# Side-chain requirements for a minibinder against an archaeal TATA-box-binding protein

An exposed β-strand offers a binder backbone hydrogen bonds, but the side chains around it must also be accommodated. At this site on the TATA-box-binding protein of a Euryarchaeota archaeon, hydrophobic residues lay among both acidic and basic ones, so a binder had to cover nonpolar surface while coping with charges of either sign. All structures and outcomes described here were computed, and none was measured.

Target sequence: MSDEGLKSENGEMLAEFSLGKAVLLELANERFNDINLDNNINALRIDAKRHECRIILFSNGKGIVLGQKSRKVIELAVSYWKNLLEKEGTLA

Starting minibinder, 93 residues: KEEIKEKIKEEIKEAYEILKKYPYEVDEKNGEVYFKLSKEDAKKVESKLIYPYSFYDQNADEDESESILDFLVEFAVSEEGDEKLEEFIEKYF

Predicted structure:
Amino acid sequence: MSDEGLKSENGEMLAEFSLGKAVLLELANERFNDINLDNNINALRIDAKRHECRIILFSNGKGIVLGQKSRKVIELAVSYWKNLLEKEGTLA
Amino acid sequence: KEEIKEKIKEEIKEAYEILKKYPYEVDEKNGEVYFKLSKEDAKKVESKLIYPYSFYDQNADEDESESILDFLVEFAVSEEGDEKLEEFIEKYF
Repeated sequence: MSDEGLKSENGEMLAEFSLGKAVLLELANERFNDINLDNNINALRIDAKRHECRIILFSNGKGIVLGQKSRKVIELAVSYWKNLLEKEGTLA
Repeated sequence: KEEIKEKIKEEIKEAYEILKKYPYEVDEKNGEVYFKLSKEDAKKVESKLIYPYSFYDQNADEDESESILDFLVEFAVSEEGDEKLEEFIEKYF
């Protein structure tokens, strides 16, 4: 009989964050190979390989982080991408 | 058309119920919310929110890009979340 009562604690976090600035989606899509514009949801899908997670980022600056188990690493990933997006002039 | 709206309505409710079942942490300083989900449920939530809110809200500005997930997170961490969700659905669907 399978042990349905045992659940892996190897879950992952879903985190919601805000950059506090708007995002120029088409420009960001052009500037970064790890960024793809998903026209179905009008958002950027960022492959955050450095921090082993995925980020979905909307034009109002709100976003979601998926695929990471560590809150601290998520905070670092958001800070890292905010800085990159600012440097390339893709935040308004 | 009407069938798509009903599908989205059901997916919104399902995603909300998933979020509501999991523990969460709020970072009040940065306005961030963290949910600790199973990998399976995290994928389910992501997959159920593939439609932009403005696509089906006749009053939405076409230029807006925002996620219904923002609203669902707000509702899921609110003591009045069930009521807020029902009001949201009645208003927009």

In the starting model, the binder's second strand paired with the target through backbone hydrogen bonds to Glu12, Leu14 and Glu16. Its first strand presented acidic residues to target Arg71, and its second and third helices lay against the target's sheet. In each round, a script mutated the best design so far, called the template, and the variant was compared with it.

## The second helix and the strands

In round 1, E46D was predicted to impair binding. Binder Glu46, in the second helix, had formed salt bridges with target Arg45 and Arg54 and packed against Ile56 and Leu66. The variant could not be placed on the target with confidence. Aspartate keeps the charge but is one methylene shorter, which suggested that reach mattered here.

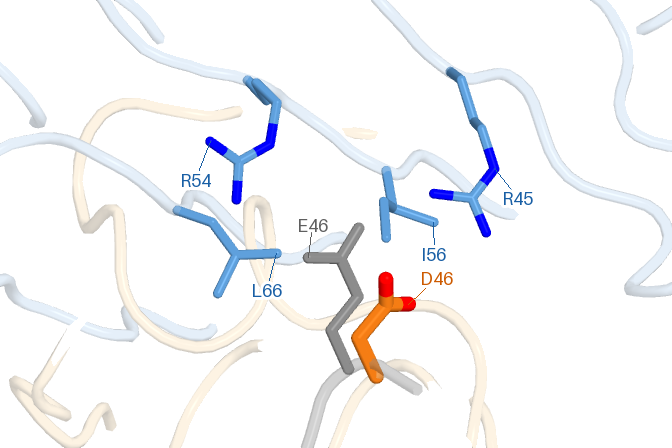
E46D overlaid on the template's pose near target Arg45, Arg54, Ile56 and Leu66, with the old side chain in gray, the new one in orange and target residues in blue. Each close-up shows one of several predicted models, with close polar atoms joined by dashes; the text follows the consensus of the predictions, so the two can differ.

Round 2 combined E25Y+F35Y+E66Q, and the variant was less likely to bind, by the model. In the binder, Glu25 had formed a salt bridge with target Arg71, Phe35 had paired with and packed on target Leu14, and Glu66 had only grazed target Phe58 and Asn60. No reliable pose emerged. Losing the charge pair or putting a hydroxyl near a leucine could have been costly, but the effects could not be separated.

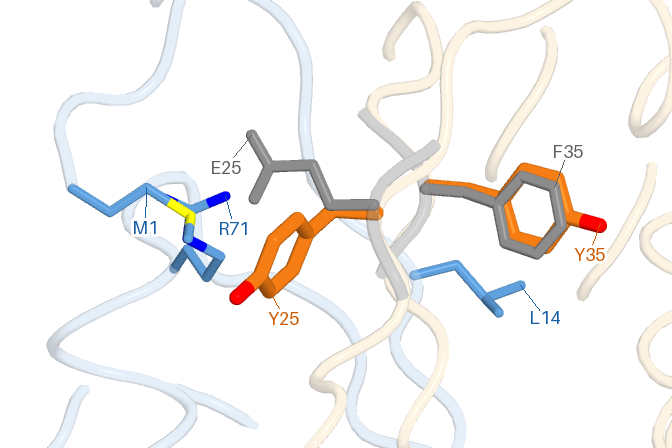
F35Y and E25Y, shown with target Met1, Leu14 and Arg71.

E46A, in round 3, was predicted to impair binding and left the pose uncertain. Alanine has neither a carboxylate to pair with target Arg45 and Arg54 nor much length to pack on Ile56 and Leu66. Together with round 1, this implied that the position needed both charge and length.

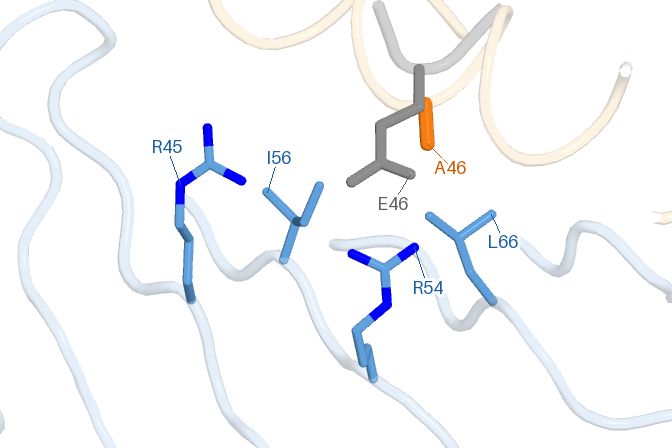
E46A, shown with target Arg45, Arg54, Ile56 and Leu66.

With A42E in round 4, the design was less likely to bind, by the model. Binder Ala42, also in the second helix, had rested against target Glu12, and the variant had no dependable placement. A larger, negatively charged side chain may have crowded or repelled that glutamate. The starting design remained the template.

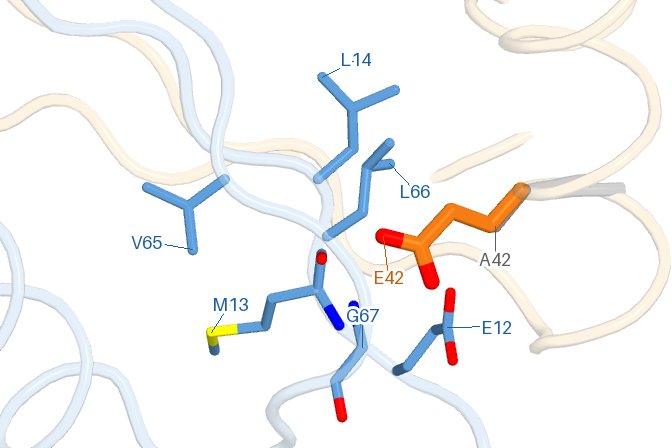
A42E overlaid on the template's pose, with target Glu12, Met13, Leu14, Val65, Leu66 and Gly67.

## The third helix

Round 5 introduced E66A, which was predicted to improve binding and was carried forward. Binder Glu66 had lightly touched target Phe58 and Asn60, whereas alanine brushed only Asn60. Elsewhere, binder Glu46 stopped packing on target Ile56. These contacts did not explain the gain, although removing an unpaired charge or favoring helix formation might have contributed.

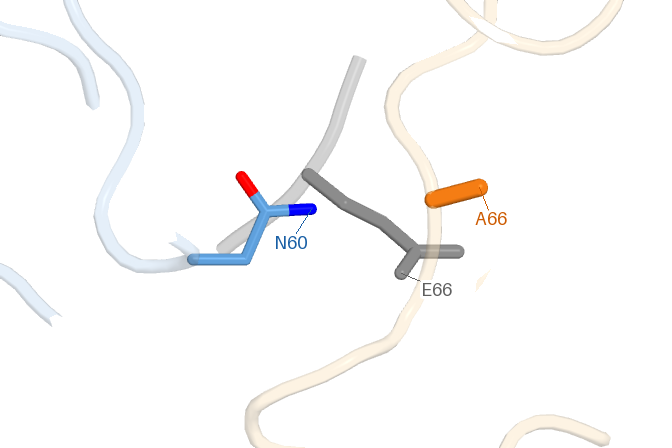
E66A beside target Asn60, with the old binder overlaid on the new pose.

D63V made the design less likely to bind in round 6, by the model, and its pose could not be established. Binder Asp63 had no persistent contact with the target, so the interface offered no explanation. The β-branched valine may have suited the helix poorly.

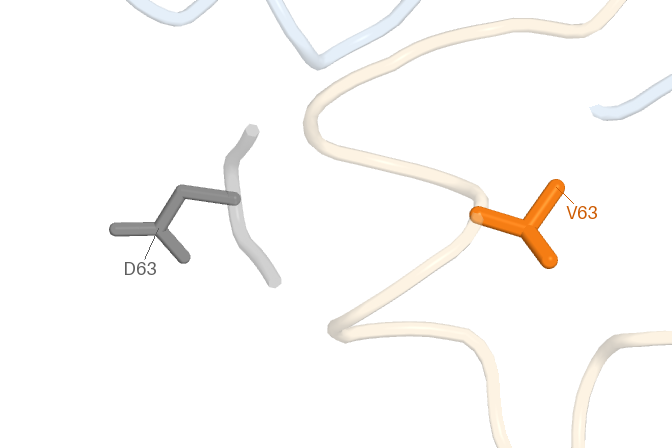
D63V overlaid on the template's pose, with no target residue close enough to be drawn.

In round 7, P52A+D63L+L69P left predicted binding essentially unchanged and was not retained. Binder Pro52 had skimmed target Asn40 and Ile41, and binder Leu69 had packed on target Ile64, but none of the new side chains made steady contact. The pose shifted: binder Leu49 met target Leu14, binder Tyr51 met target Ile41, and binder Tyr53 hydrogen-bonded to target Glu16. These gains may have offset losses that included the packing of binder Phe35 and Ser67.

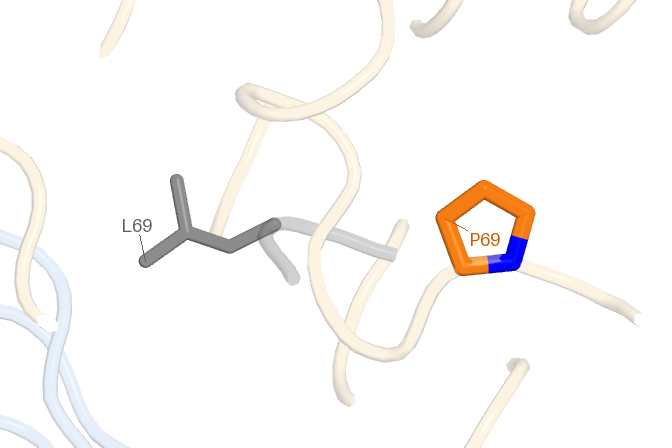
L69P, with the old binder overlaid on the new pose and no target residue close enough to be drawn.

The D70R variant of round 8 was more likely to bind, by the model, and became the template. Binder Asp70 had formed a salt bridge with target Lys62 but sat near the like charge of target Glu16. Arginine gave up that bridge and made a backbone hydrogen bond with Glu16. Binder Tyr53 also engaged Glu16 and binder Tyr51 reached target Ile41, while binder Phe35, Ser67 and Leu69 lost packing contacts. Relieving repulsion near Glu16 plausibly outweighed the losses.

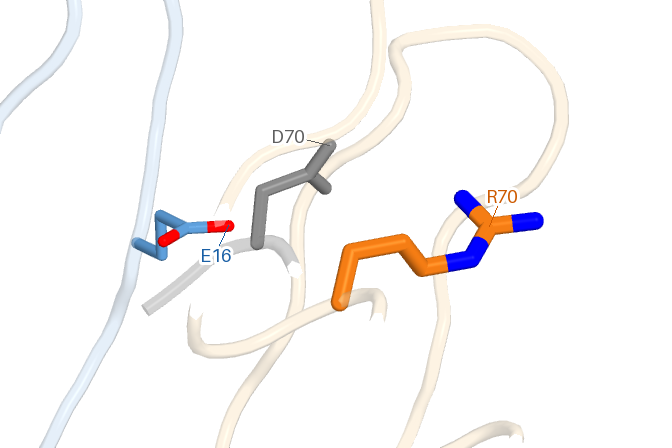
D70R beside target Glu16, with the old binder overlaid on the new pose.

## The strand edge and the face of the sheet

K36T+L49V+P52V was predicted to improve binding in round 9, and all three mutations were kept. In the binder's second strand, Lys36 had only grazed target Glu12 and Met13, while Thr36 packed on target Ser8. In the second helix, Val49 packed on target Ile64 where leucine had made no steady contact, and position 52 stayed clear of the target. Binder Ile68 gained a backbone hydrogen bond with target Glu16, and binder Lys39 moved away from the like charge of target Lys69. Threonine favors strands and valine suits a nonpolar patch, but no single mutation could be credited.

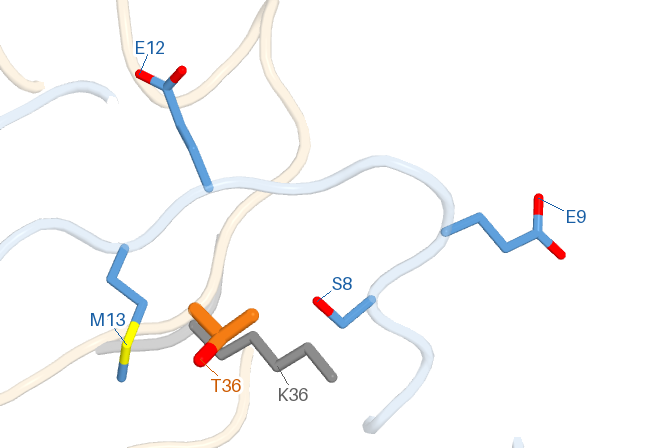
K36T, shown with target Ser8, Glu9, Glu12 and Met13.

Round 10 tested D57N, with no appreciable effect on predicted binding. In this binder loop, aspartate had made no lasting contact and asparagine merely brushed target Asn60, so the charge appeared to matter little. The template was unchanged.

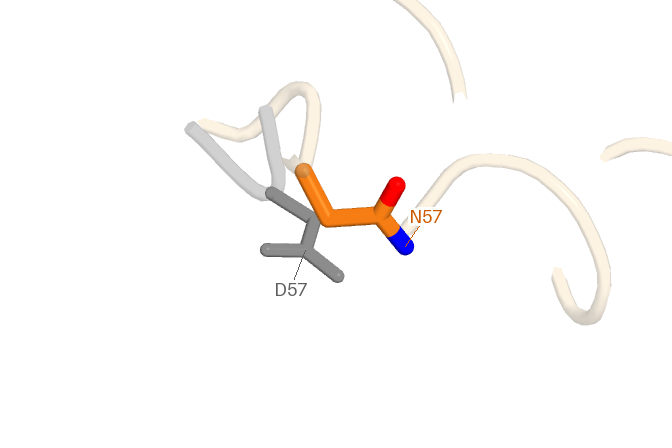
D57N, with no target residue close enough to be drawn.

In round 11, Y53A was predicted to impair binding severely. Binder Tyr53, in the second helix, had hydrogen-bonded to target Glu16 and packed against Glu16, Phe58 and Lys62. Alanine kept none of these contacts, the pose shifted, and binder Leu69 lost its packing on target Glu16. The ring and its hydroxyl appeared to anchor this arrangement.

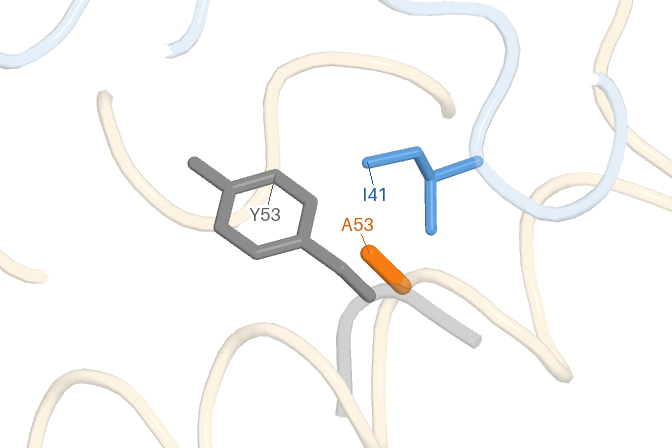
Y53A near target Ile41, with the old binder overlaid on the new pose.

The L19P+E46N+A60Q variant of round 12 was far less likely to bind, by the model, and had no trustworthy pose. Binder Leu19 and Ala60 had made only glancing contact with target Leu14 and Asn60, respectively. Binder Glu46 had paired with target Arg54 and packed on Leu66. A shorter, neutral residue there fitted the pattern of rounds 1 and 3, but proline could also have disrupted the first helix, so the cause remained unresolved.

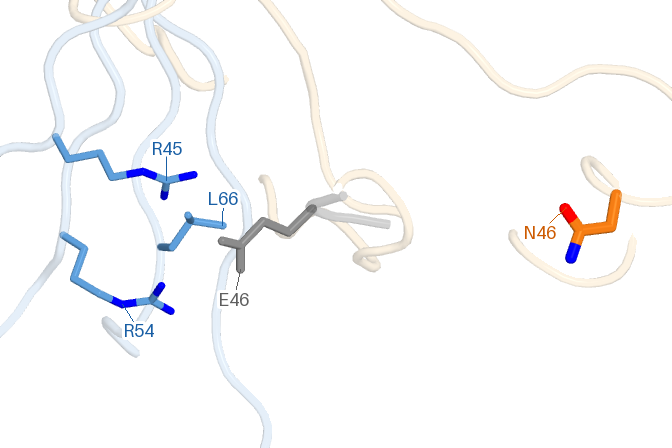
E46N overlaid on the template's pose, with target Arg45, Arg54 and Leu66.

L69V, in round 13, was predicted to impair binding. Binder Leu69 had packed on target Leu14 and Glu16. Valine kept the Glu16 contact and added a backbone hydrogen bond to it, but no longer reached Leu14. Binder Ile68 lost its own bond to target Glu16, and binder Tyr34 came away from target Met13. Leucine's length probably mattered in this pose, even though proline had been tolerated in the shifted pose of round 7. The round 9 design remained the template.

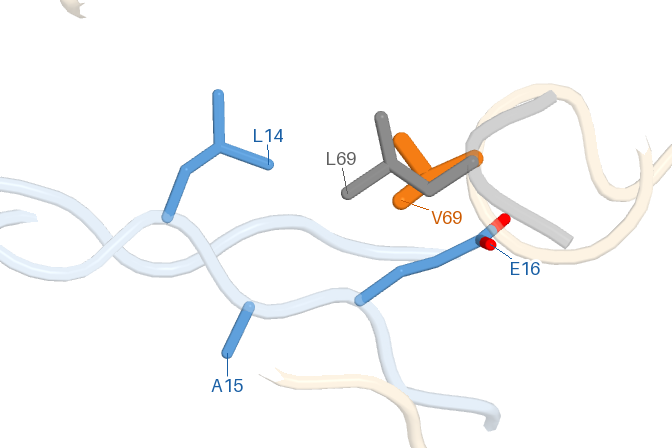
L69V, shown with target Leu14, Ala15 and Glu16.

## The paired strand and the region around Ile41

Round 14 combined G31D+E32M+Y53A, which was predicted to improve binding and became the template. Binder Gly31 had scarcely touched target Glu16, whereas Asp31 extended the strand pairing through a backbone hydrogen bond with target Ser18. Binder Glu32 had packed on target Phe17 close to the like charge of Glu75. Methionine removed that repulsion, kept Phe17 and also reached Val78.

The pose shifted, and binder Ala53 packed on target Ile41 and Phe58 in place of the tyrosine's contacts around Glu16. Binder Leu69 gained target Gly63 and Ile64, while binder Ile50 and Ser54 stopped packing on target Ile41. Because Y53A alone had been so unfavorable, one or both strand mutations presumably compensated for it or allowed a pose in which alanine fitted.

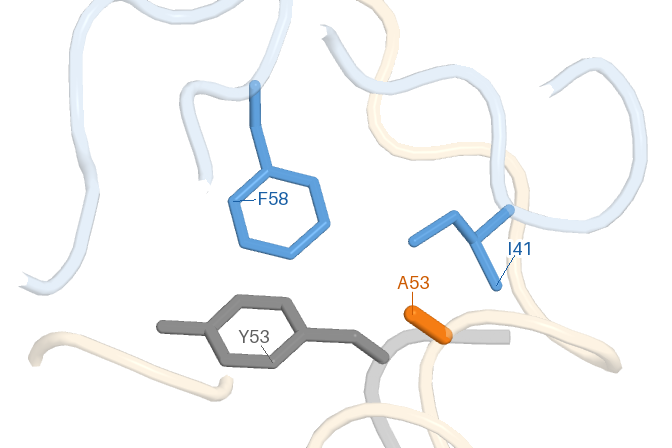
Y53A beside target Ile41 and Phe58, with the old binder overlaid on the new pose.

In round 15, Y34F+A42V+D57N was about as likely to bind as the template, by the model, and was not adopted. Binder Phe34 preserved the tyrosine's packing on target Met13, Ala15, Arg71 and Ile74 and added Glu75. Binder Val42 lay on target Glu12 as alanine had. Binder Asn57 exchanged the aspartate's hydrogen bond with target Asn42 for bonds to the backbone of Asn39 and Asn40. Unless opposing effects cancelled, the hydroxyl at 34 was dispensable and position 42 accepted a slightly larger neutral residue.

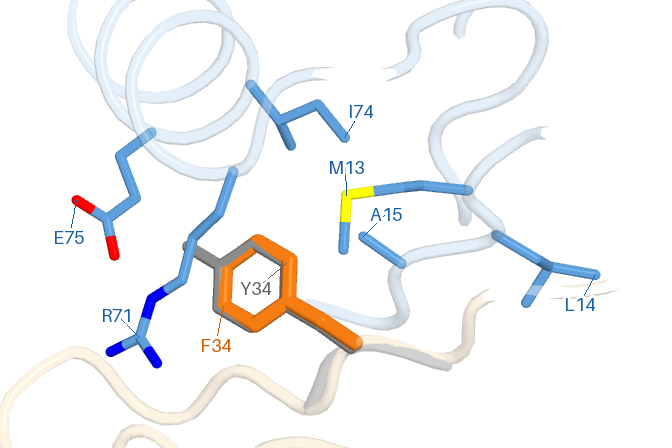
Y34F, shown with target Met13, Leu14, Ala15, Arg71, Ile74 and Glu75.

Y34R was predicted to impair binding in round 16. Binder Arg34 formed a salt bridge with target Glu75 and still touched Ala15 and Arg71, but it lost the tyrosine's packing on Met13 and Ile74 and placed a positive charge beside Arg71. Binder Asp27 also lost its salt bridge with that arginine. Although binder Met32 gained target Ala15 and Ile74, a neutral aromatic ring appeared to suit this patch better.

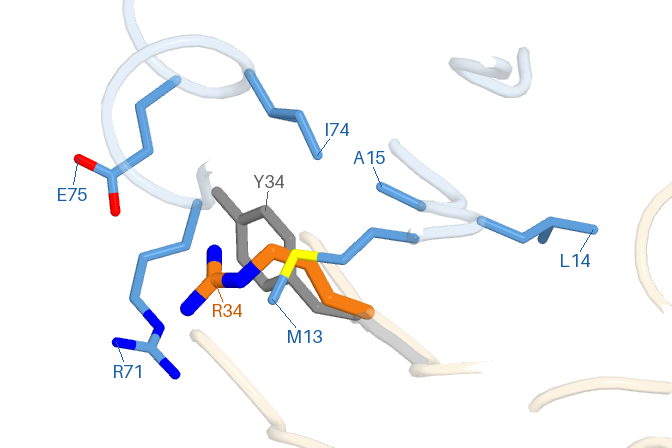
Y34R, shown with target Met13, Leu14, Ala15, Arg71, Ile74 and Glu75.

With S54G in round 17, the design was much less likely to bind, by the model. Binder Ser54 had only brushed target Asn40 and Ile41, and glycine still grazed Ile41. Elsewhere, binder Lys39 came off target Glu12 and binder Leu69 off target Gly63. The local contacts did not account for so large an effect; glycine's flexibility may have loosened the second helix.

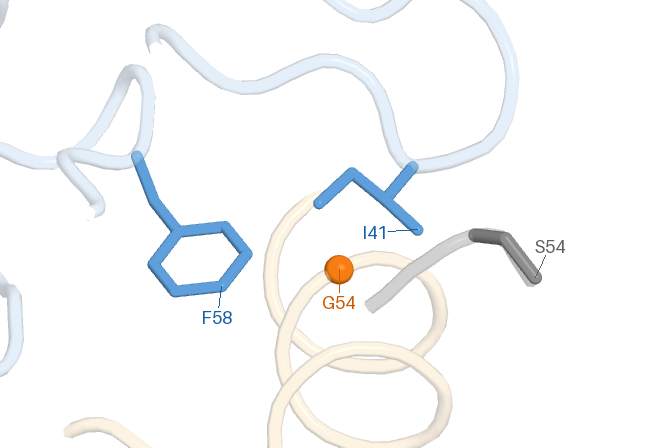
S54G near target Ile41 and Phe58, with the old binder overlaid on the new pose.

D57N alone, in round 18, made little difference to predicted binding and was not kept. Binder Asp57 had hydrogen-bonded to target Asn42, while asparagine bonded to the backbone of target Asn39 and Asn40 and packed on Asn40, Ile41 and Asn42. The exchange seemed to be an even one, and additional contacts did not in themselves give a better design.

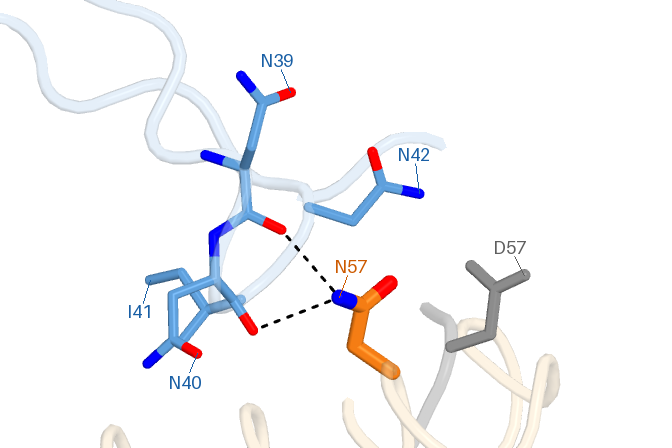
D57N, shown with target Asn39, Asn40, Ile41 and Asn42.

## What the target favored

The best design was that of round 14, carrying G31D+E32M+K36T+L49V+P52V+Y53A+E66A+D70R. It was far more likely to bind than the starting design, by the model, and its interface was predicted with confidence.

Final sequence: KEEIKEKIKEEIKEAYEILKKYPYEVDEKNDMVYFTLSKEDAKKVESKVIYVASFYDQNADEDESASILRFLVEFAVSEEGDEKLEEFIEKYF

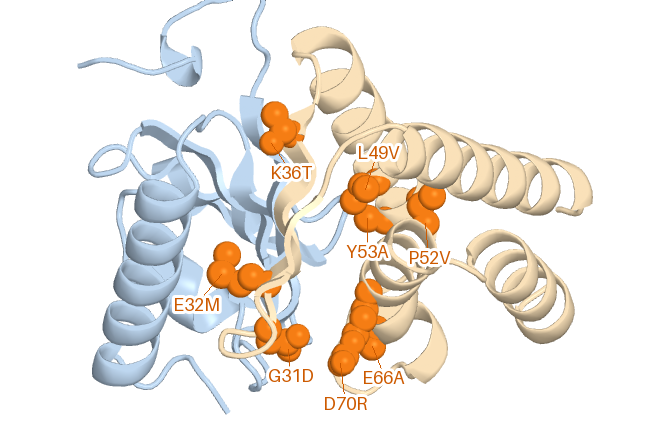
The final complex, with the target in pale blue, the binder in pale orange and side chains that differ from the start as orange spheres.

The predictions favored a binder strand whose backbone, at positions 31, 33, 35 and 37, paired with target Ser18, Glu16, Leu14 and Glu12. On that strand, they favored an aromatic ring at 34 over target Met13, Ala15, Arg71 and Ile74. The best design also placed a nonpolar side chain at 32 against target Phe17 and Val78, and kept acidic residues at 25 and 27 paired with target Arg71.

In the binder's helices, the predictions favored a full-length glutamate at 46 for target Arg54 and Leu66, a small neutral residue at 42, and leucine at 69 against the target's sheet. Position 70 did better with arginine than aspartate near target Glu16. Position 53 depended on its context: tyrosine was needed in one pose, while alanine fitted against target Ile41 and Phe58 only alongside the strand mutations. Position 57 accepted aspartate or asparagine.

The predictions disfavored shortening binder Glu46, placing acidic side chains beside target Glu12 or Glu16, and replacing the ring at 34 with a positive charge next to target Arg71. They also disfavored glycine at 54 and valine at 63, helical positions that had little direct contact with the target.